# Designing a nanobody against a Maribacter DUF4249 family protein

The binder covers a surface made mostly of beta strands, with a few neighbouring loops, where aromatic and aliphatic side chains lie among acidic ones. This surface belongs to a DUF4249 family protein from Maribacter, and the sequence shown may be one domain of it.

Target sequence: MKKIYLLFLVPFLFSFQCEDEIDPLYSSEFYIQNNSSIQLIWLNVDMEEIPIESMSDQFIGVSTDKDFLVPPSKTLAFNAITLYKKERSGDLTMVYLQRPIEDNLWSFDKLSQYEGIYQLIITNASLAP

Starting nanobody (VHH): QVQLVETGGGLVQPGGSLRLSCTASGFTSNYRLMTWYRQAPGKQRELVAVIDVVTNVKNYTDSVRGRFTISRDNTKNMVYLQMNSLKPEDTAVYYCNVRRSKSWGQGTQVTVSS

Predicted starting complex, target first:
């Protein structure tokens, strides 16, 4: 008399995911946050005029490094921040300049060990008359 | 979840050009940054180019600035990387991604060799 063994074996696969060899690069993102009441015009490194609406932000650059979150004073994405207002005539009037870049003027939000955001927060008080 | 398919890689001689394409699907939120990365054998994945999809502002790592151009066709939901003046050191697998996505496509191999 043969015994029939019905073996319900669900193979438990030890899926050992090797810890990823990928060393993430440290990544810093840079933004201008326009908390003023007016539209600003950002003149970027390519001499493009980028409008930044009141109460909005604008991406202005990114930097990566193998060892640390690159601060605004060390990024290669820009070396100055220049903002204008547009007059009714269409002329641009400079209302903000940061040259050299000063890290203590930027807010920093560390999203993770490897990711951070720097924001330059512009208010009406930040702007030249 | 974002799903990414990279195409357009190949073998090219130094000084040559290639255009990479990225088809991205599954966009469910207001992401801002689309990014090209590359990874050569034995090296860390490195950023190549970034585009802000709202304002079309672009940024590049210094090693490719002036040679590569990132662009997006919103009507086709595609991102491109035009690579000109290719050098042997540009040899890598190229990936596109949205910023902070944990999902990666297969990438597309670019080989620059004489």
């Amino acid at each position: 008399m043969k015994k029939i063994y019905l073996l319900f074996l669900v193979p438990f696969l030890f899926s050992f995911q090797c810890e990823d060899e990928i060393d993430p690069l440290y990544s810093s993102e840079f933004y201008i946050q326009n908390n003023s009441s007016i539209q600003l015009i950002w003149l970027n490194v390519d001499m493009e005029e980028i409008p930044i609406e009141s109460m909005s932000d604008q991406f202005i650059g990114v930097s990566t490094d193998k060892d640390f979150l690159v601060p605004p004073s060390k990024t290669l994405a820009f070396n100055a921040i220049t903002l204008y207002k547009k007059e009714r005539s269409g002329d641009l009037t400079m209302v903000y300049l940061q040259r050299p870049i000063e890290d203590n003027l930027w807010s920093f939000d560390k999203l993770s060990q490897y990711e951070g955001i720097y924001q330059l927060i512009i208010t009406n008080a930040s702007l030249a008359p | 979840q974002v799903q990414l398919v990279e195409t357009g890689g190949g073998l090219v001689q130094p000084g040559g050009s290639l255009r990479l394409s990225c088809t991205a699907s599954g966009f469910t939120s207001n992401y801002r940054l689309m990014t090209w990365y590359r990874q050569a054998p034995g090296k860390q994945r490195e950023l190549v180019a970034v585009i802000d999809v709202v304002t079309n502002v672009k940024n590049y790592t210094d090693s490719v600035r002036g040679r590569f151009t990132i662009s997006r066709d919103n009507t086709k939901n595609m991102v491109y990387l035009q690579m000109n003046s290719l050098k042997p050191e540009d040899t890598a697998v190229y990936y596109c991604n949205v910023r902070r996505s944990k999902s990666w496509g297969q990438g597309t191999q670019v080989t620059v060799s004489s």

All structures and binding outcomes here are computational predictions, with no laboratory measurement behind them. Nanobody residues are numbered sequentially along the chain, without an antibody numbering scheme. Each candidate makes one change to the reference, the best design so far, and is compared with it.

## 1. Position 57 in CDR2

Q: What happens when the binder changes from V to N at position 57?

A: Predicted affinity decreases sharply, and the starting design remains the reference. The valine rests against target W42 and I50, whereas the asparagine candidate cannot be placed reliably. A polar amide is probably a poor partner for these two hydrophobic side chains.

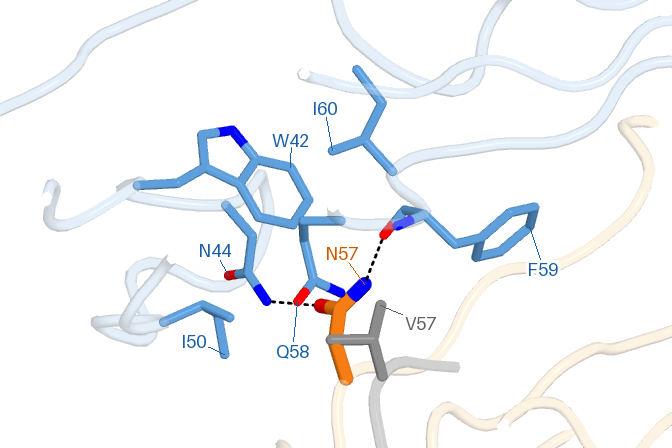
V to N at binder position 57 near target W42 and I50, with the old side chain gray, the new one orange and target residues blue. Dashes in these pictures mark polar contacts in a single prediction; the description keeps to bonds found in a majority of the models.

## 2. Position 33 in CDR1

Q: How does L to R at position 33 fare?

A: Predicted affinity is lower, so the change is dropped. Binder L33 lies against the ring of target F59, a natural hydrophobic pairing. Arginine yields no dependable binding arrangement, perhaps because its long, charged side chain fits that spot less well.

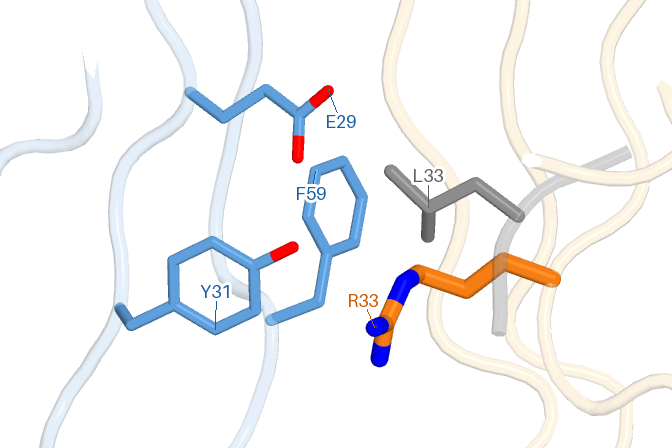
L to R at binder position 33, with target E29, Y31 and F59.

## 3. Position 32 in CDR1

Q: What does R to H at position 32 do?

A: The modelled interface deteriorates, and arginine stays. Binder R32 forms a salt bridge with target D57, while histidine makes no lasting contact. Being shorter and mostly uncharged at neutral pH, histidine likely cannot take over that role.

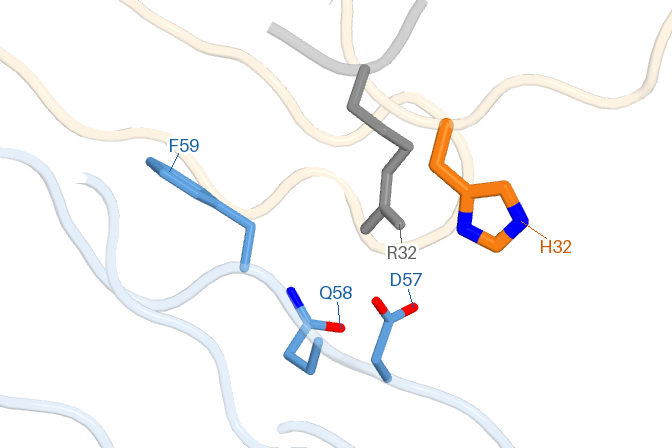
R to H at binder position 32, with target D57, Q58 and F59.

## 4. Position 33 in CDR1

Q: What about L to A at position 33?

A: This is expected to hurt a great deal, and the reference stands. Alanine removes most of the side chain that meets target F59, and the resulting complex is uncertain. Together with the arginine result, this suggests that the site needs both bulk and nonpolar character.

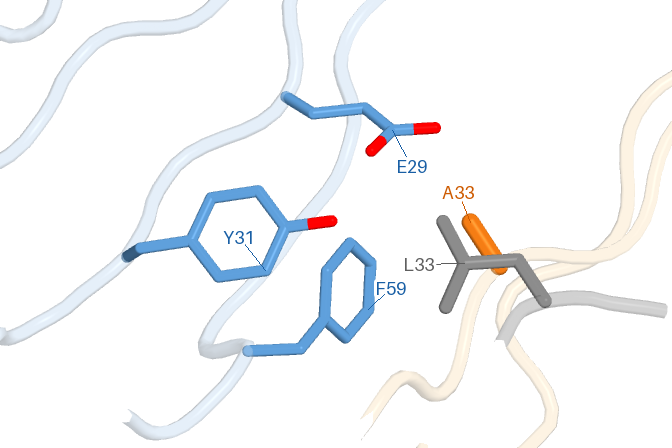
L to A at binder position 33, with target E29, Y31 and F59.

## 5. Position 102 in CDR3

Q: What follows from K to D at position 102?

A: Predicted affinity increases, and this candidate becomes the reference. The change turns a positive charge into a negative one, but neither side chain touches the target consistently. The contacts therefore do not explain the gain.

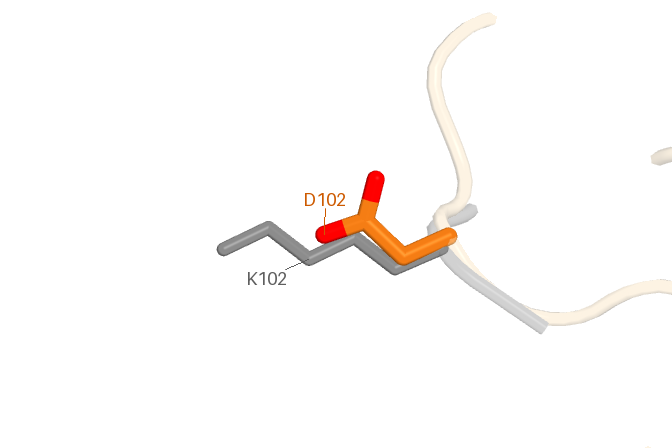
K to D at binder position 102, with the old binder laid onto the new pose and no target residue close enough to draw.

## 6. Position 100 in CDR3

Q: How does the design respond to R to G at position 100?

A: Predicted affinity is essentially unchanged, so the reference keeps its arginine. Binder R100 forms a salt bridge with target E29 and leans on target L111, and glycine preserves neither contact. These interactions appear dispensable, possibly because binder R99 also pairs with target E29.

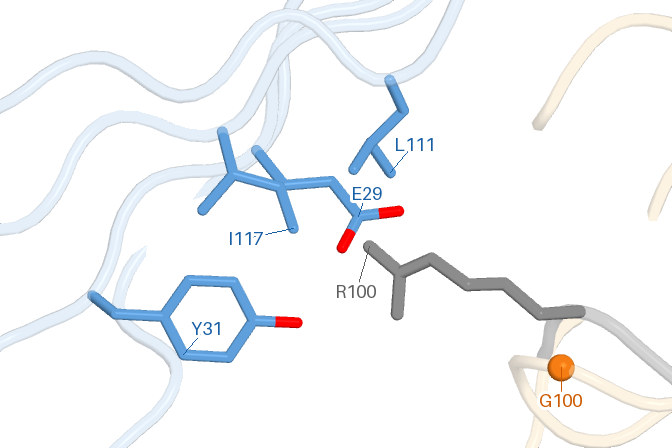
R to G at binder position 100, with target E29, Y31, L111 and I117.

## 7. Position 52 in CDR2

Q: What is the effect of D to A at position 52?

A: Predicted affinity decreases, and the change is set aside. The aspartate forms a hydrogen bond with target Q58, while alanine only grazes target Q58 and F59. A methyl group offers no hydrogen bond and little surface in exchange, which may account for the loss.

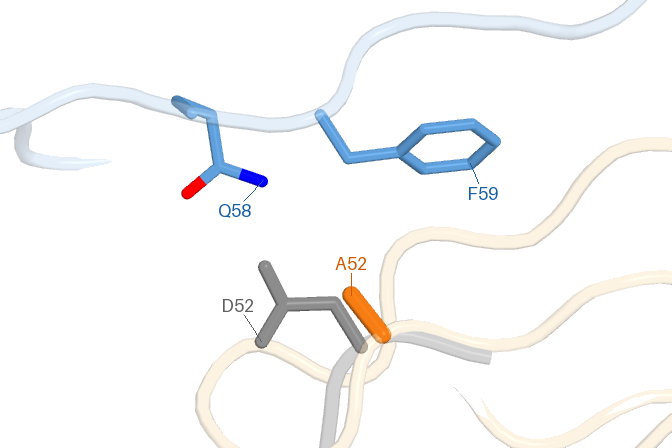
D to A at binder position 52, with target Q58 and F59.

## 8. Position 55 in CDR2

Q: Where does T to I at position 55 lead?

A: The modelled interface deteriorates severely, leaving the reference as it is. Binder T55 nestles against target I50 and Q58 and hydrogen-bonds to the latter. The isoleucine candidate has no trustworthy pose. Both residues are beta-branched, so the missing hydroxyl or the added bulk is the likely cause.

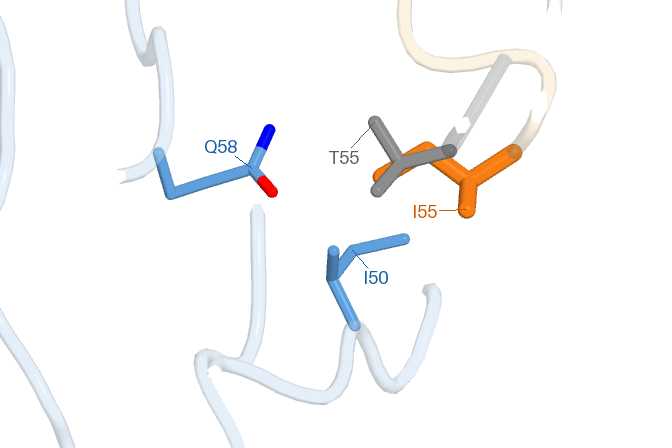
T to I at binder position 55, with target I50 and Q58.

## 9. Position 52 in CDR2

Q: How does D to R at position 52 compare?

A: Predicted affinity is far lower, and aspartate is retained. With arginine replacing the residue that hydrogen-bonds to target Q58, the binder finds no convincing placement. The penalty exceeds that of alanine, suggesting that extra length or reversed charge adds to the cost of losing aspartate.

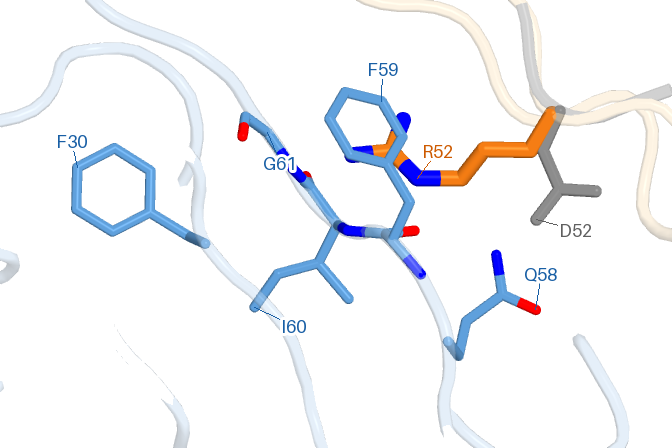
D to R at binder position 52, with the variant laid onto the earlier design's pose near target Q58, F59, I60 and G61.

## 10. Position 99 in CDR3

Q: What does R to N at position 99 bring?

A: The change is expected to hurt and is not kept. In the reference, binder R99 forms salt bridges with target E29 and E115, whereas the short, neutral asparagine holds no stable contact. Of the two adjacent CDR3 arginines, this one seems to matter more for engaging the acidic patch.

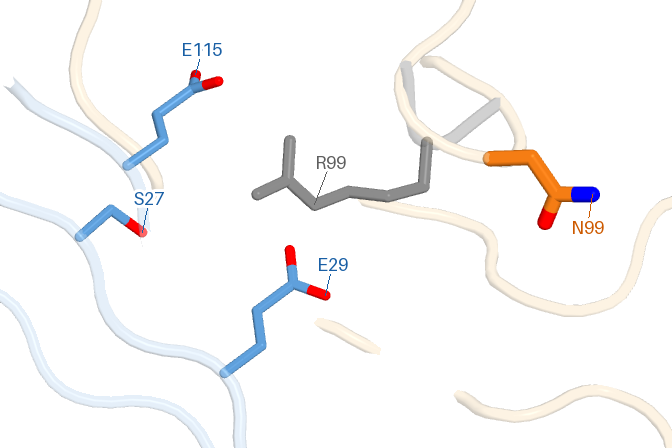
R to N at binder position 99, with target S27, E29 and E115.

## 11. Position 33 in CDR1

Q: What does L to R at position 33 do now that the binder carries D102?

A: Predicted affinity decreases steeply, so leucine stays. This time arginine has a defined position: it touches target F59 as leucine does, and adds a salt bridge to target E29 and a hydrogen bond to target Y31. Elsewhere, binder Q44 gains contact with target D23, and binder R100 loses its bridge to target E29.

That lost bridge is an unlikely explanation on its own, since removing the R100 side chain makes little difference. More plausibly, the new polar contacts fail to make up for leucine's hydrophobic fit.

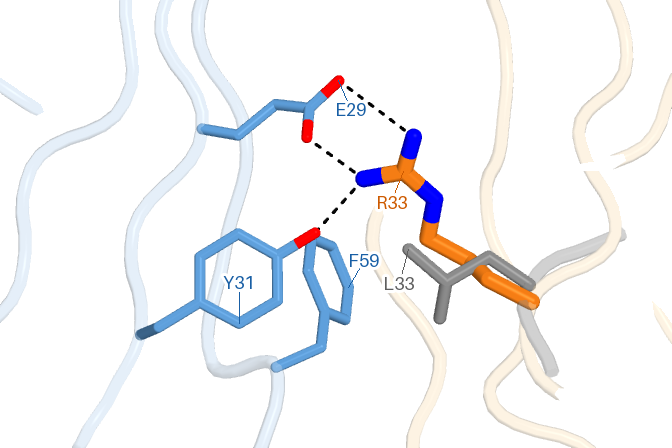
L to R at binder position 33, with target E29, Y31 and F59.

## 12. Position 33 in CDR1

Q: And L to A at position 33, with D102 present?

A: Predicted affinity is again much lower, and the reference holds. Without leucine against target F59, the candidate lacks a credible pose. Seeing this in both backgrounds strengthens the case for a sizeable nonpolar side chain here.

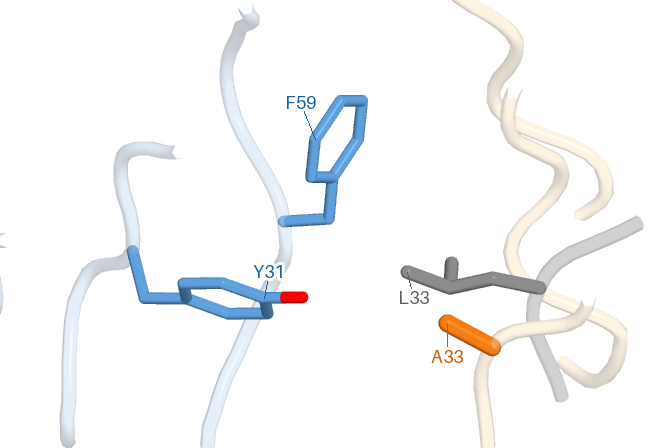
L to A at binder position 33, with target Y31 and F59.

## 13. Position 59 in CDR2

Q: What comes of N to Q at position 59?

A: The modelled interface improves, and Q59 joins D102 in the reference. Asparagine touches target F59, G61 and V62 and hydrogen-bonds to the V62 backbone. Glutamine, one methylene longer, keeps all of this except the contact with target F59.

The pose also shifts. Binder L33 gains packing against target E29, binder V50 against target V62, and binder D52 against target F59. Binder D52 loses its hydrogen bond to target Q58, so that bond is apparently not essential in this arrangement. Contacts of binder E46 with target L25 and binder T55 with target I50 also disappear. The benefit may come from this overall reseating.

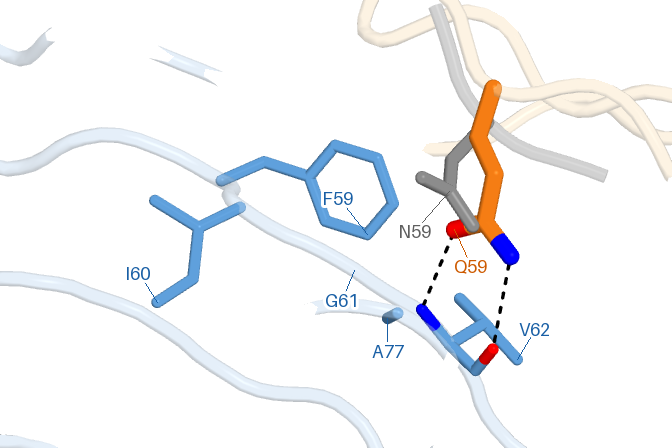
N to Q at binder position 59, with target F59, G61, V62 and A77.

## 14. Position 32 in CDR1

Q: How does R to Y at position 32 turn out?

A: Predicted affinity decreases greatly, and the change is discarded. Tyrosine gives up the salt bridge to target D57 and establishes no regular contact of its own. The binder shifts, with its V57 gaining contact with target W42 and its L33 losing contact with target E29. An aromatic ring seems no substitute for the positive charge.

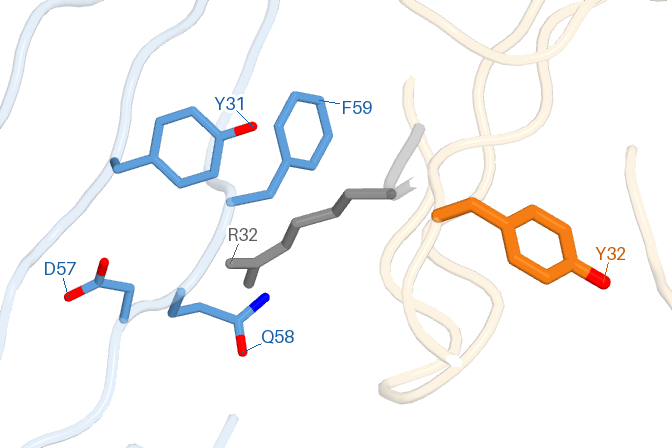
R to Y at binder position 32, with target Y31, D57, Q58 and F59.

## 15. Position 32 in CDR1

Q: What is the result of R to L at position 32?

A: This is expected to hurt badly, so arginine remains. Leucine makes no persistent contact with the target, and binder R100 also loses its packing against target L111. Histidine, tyrosine and leucine all forfeit the bridge to target D57, making that the likeliest shared cause.

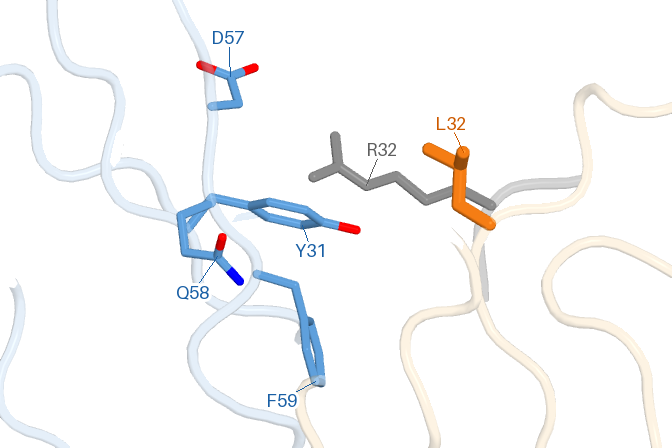
R to L at binder position 32, with target Y31, D57, Q58 and F59.

## 16. Position 54 in CDR2

Q: What happens with V to R at position 54?

A: Predicted affinity is higher, and the change enters the reference. Valine has no consistent partner, but arginine reaches target D57, forming a salt bridge and a hydrogen bond to its backbone. Binder R100 also gains packing against target I117. The gain probably comes from giving an idle position the length and charge to engage an acidic residue.

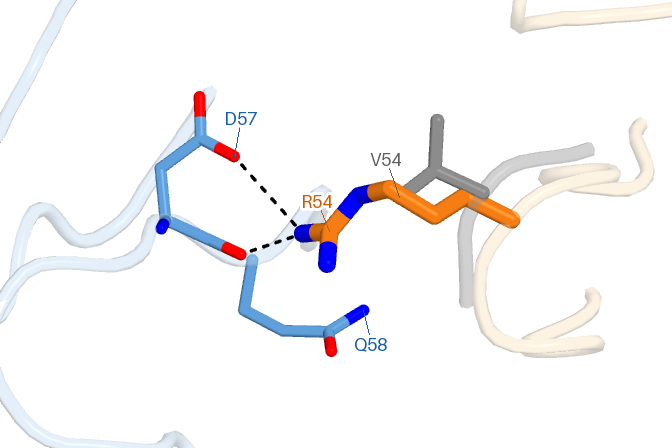
V to R at binder position 54, with target D57 and Q58.

## The best design and what the target wants

The best design combines K to D at position 102, N to Q at position 59 and V to R at position 54. Its predicted affinity is far higher than that of the starting nanobody, and its interface is modelled with confidence.

Final sequence: QVQLVETGGGLVQPGGSLRLSCTASGFTSNYRLMTWYRQAPGKQRELVAVIDVRTNVKQYTDSVRGRFTISRDNTKNMVYLQMNSLKPEDTAVYYCNVRRSDSWGQGTQVTVSS

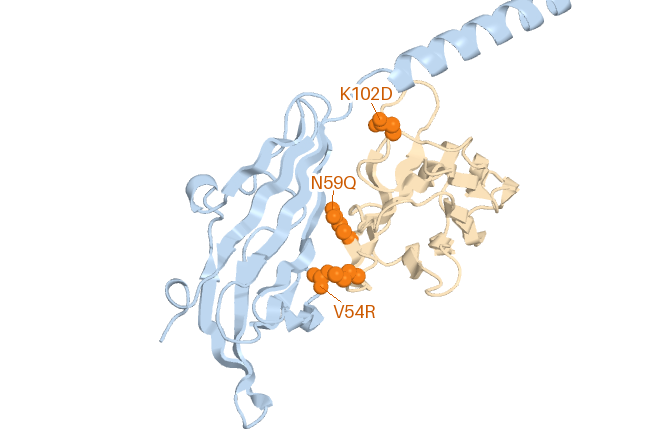
The whole final complex, with the target pale blue, the binder pale orange and side chains that differ from the start as orange spheres.

The predictions favor hydrophobic side chains on the target's nonpolar patches: binder L33 on target F59, and binder V57 on target W42 and I50. Binder L47 and V50 add packing on target V62, though neither is varied here.

At the acidic sites, the predictions favor long, positive side chains: binder R32 and R54 for target D57, and binder R99 for target E29. Binder R100 appears less important despite its contacts.

In CDR2, the preferred polar residues are compact D52 and T55 beside target F59 and Q58, and Q59 bonding to the backbone of target V62. Binder D102 is also favored, for reasons the contacts leave open.

The predictions argue against shrinking or charging binder L33, making V57 polar, replacing D52 with alanine or arginine, enlarging T55 to isoleucine, or removing the charge of R32 or R99. Arginine is expected to help where it reaches an acidic partner from an unused position, and to hurt where it displaces a residue that already fits.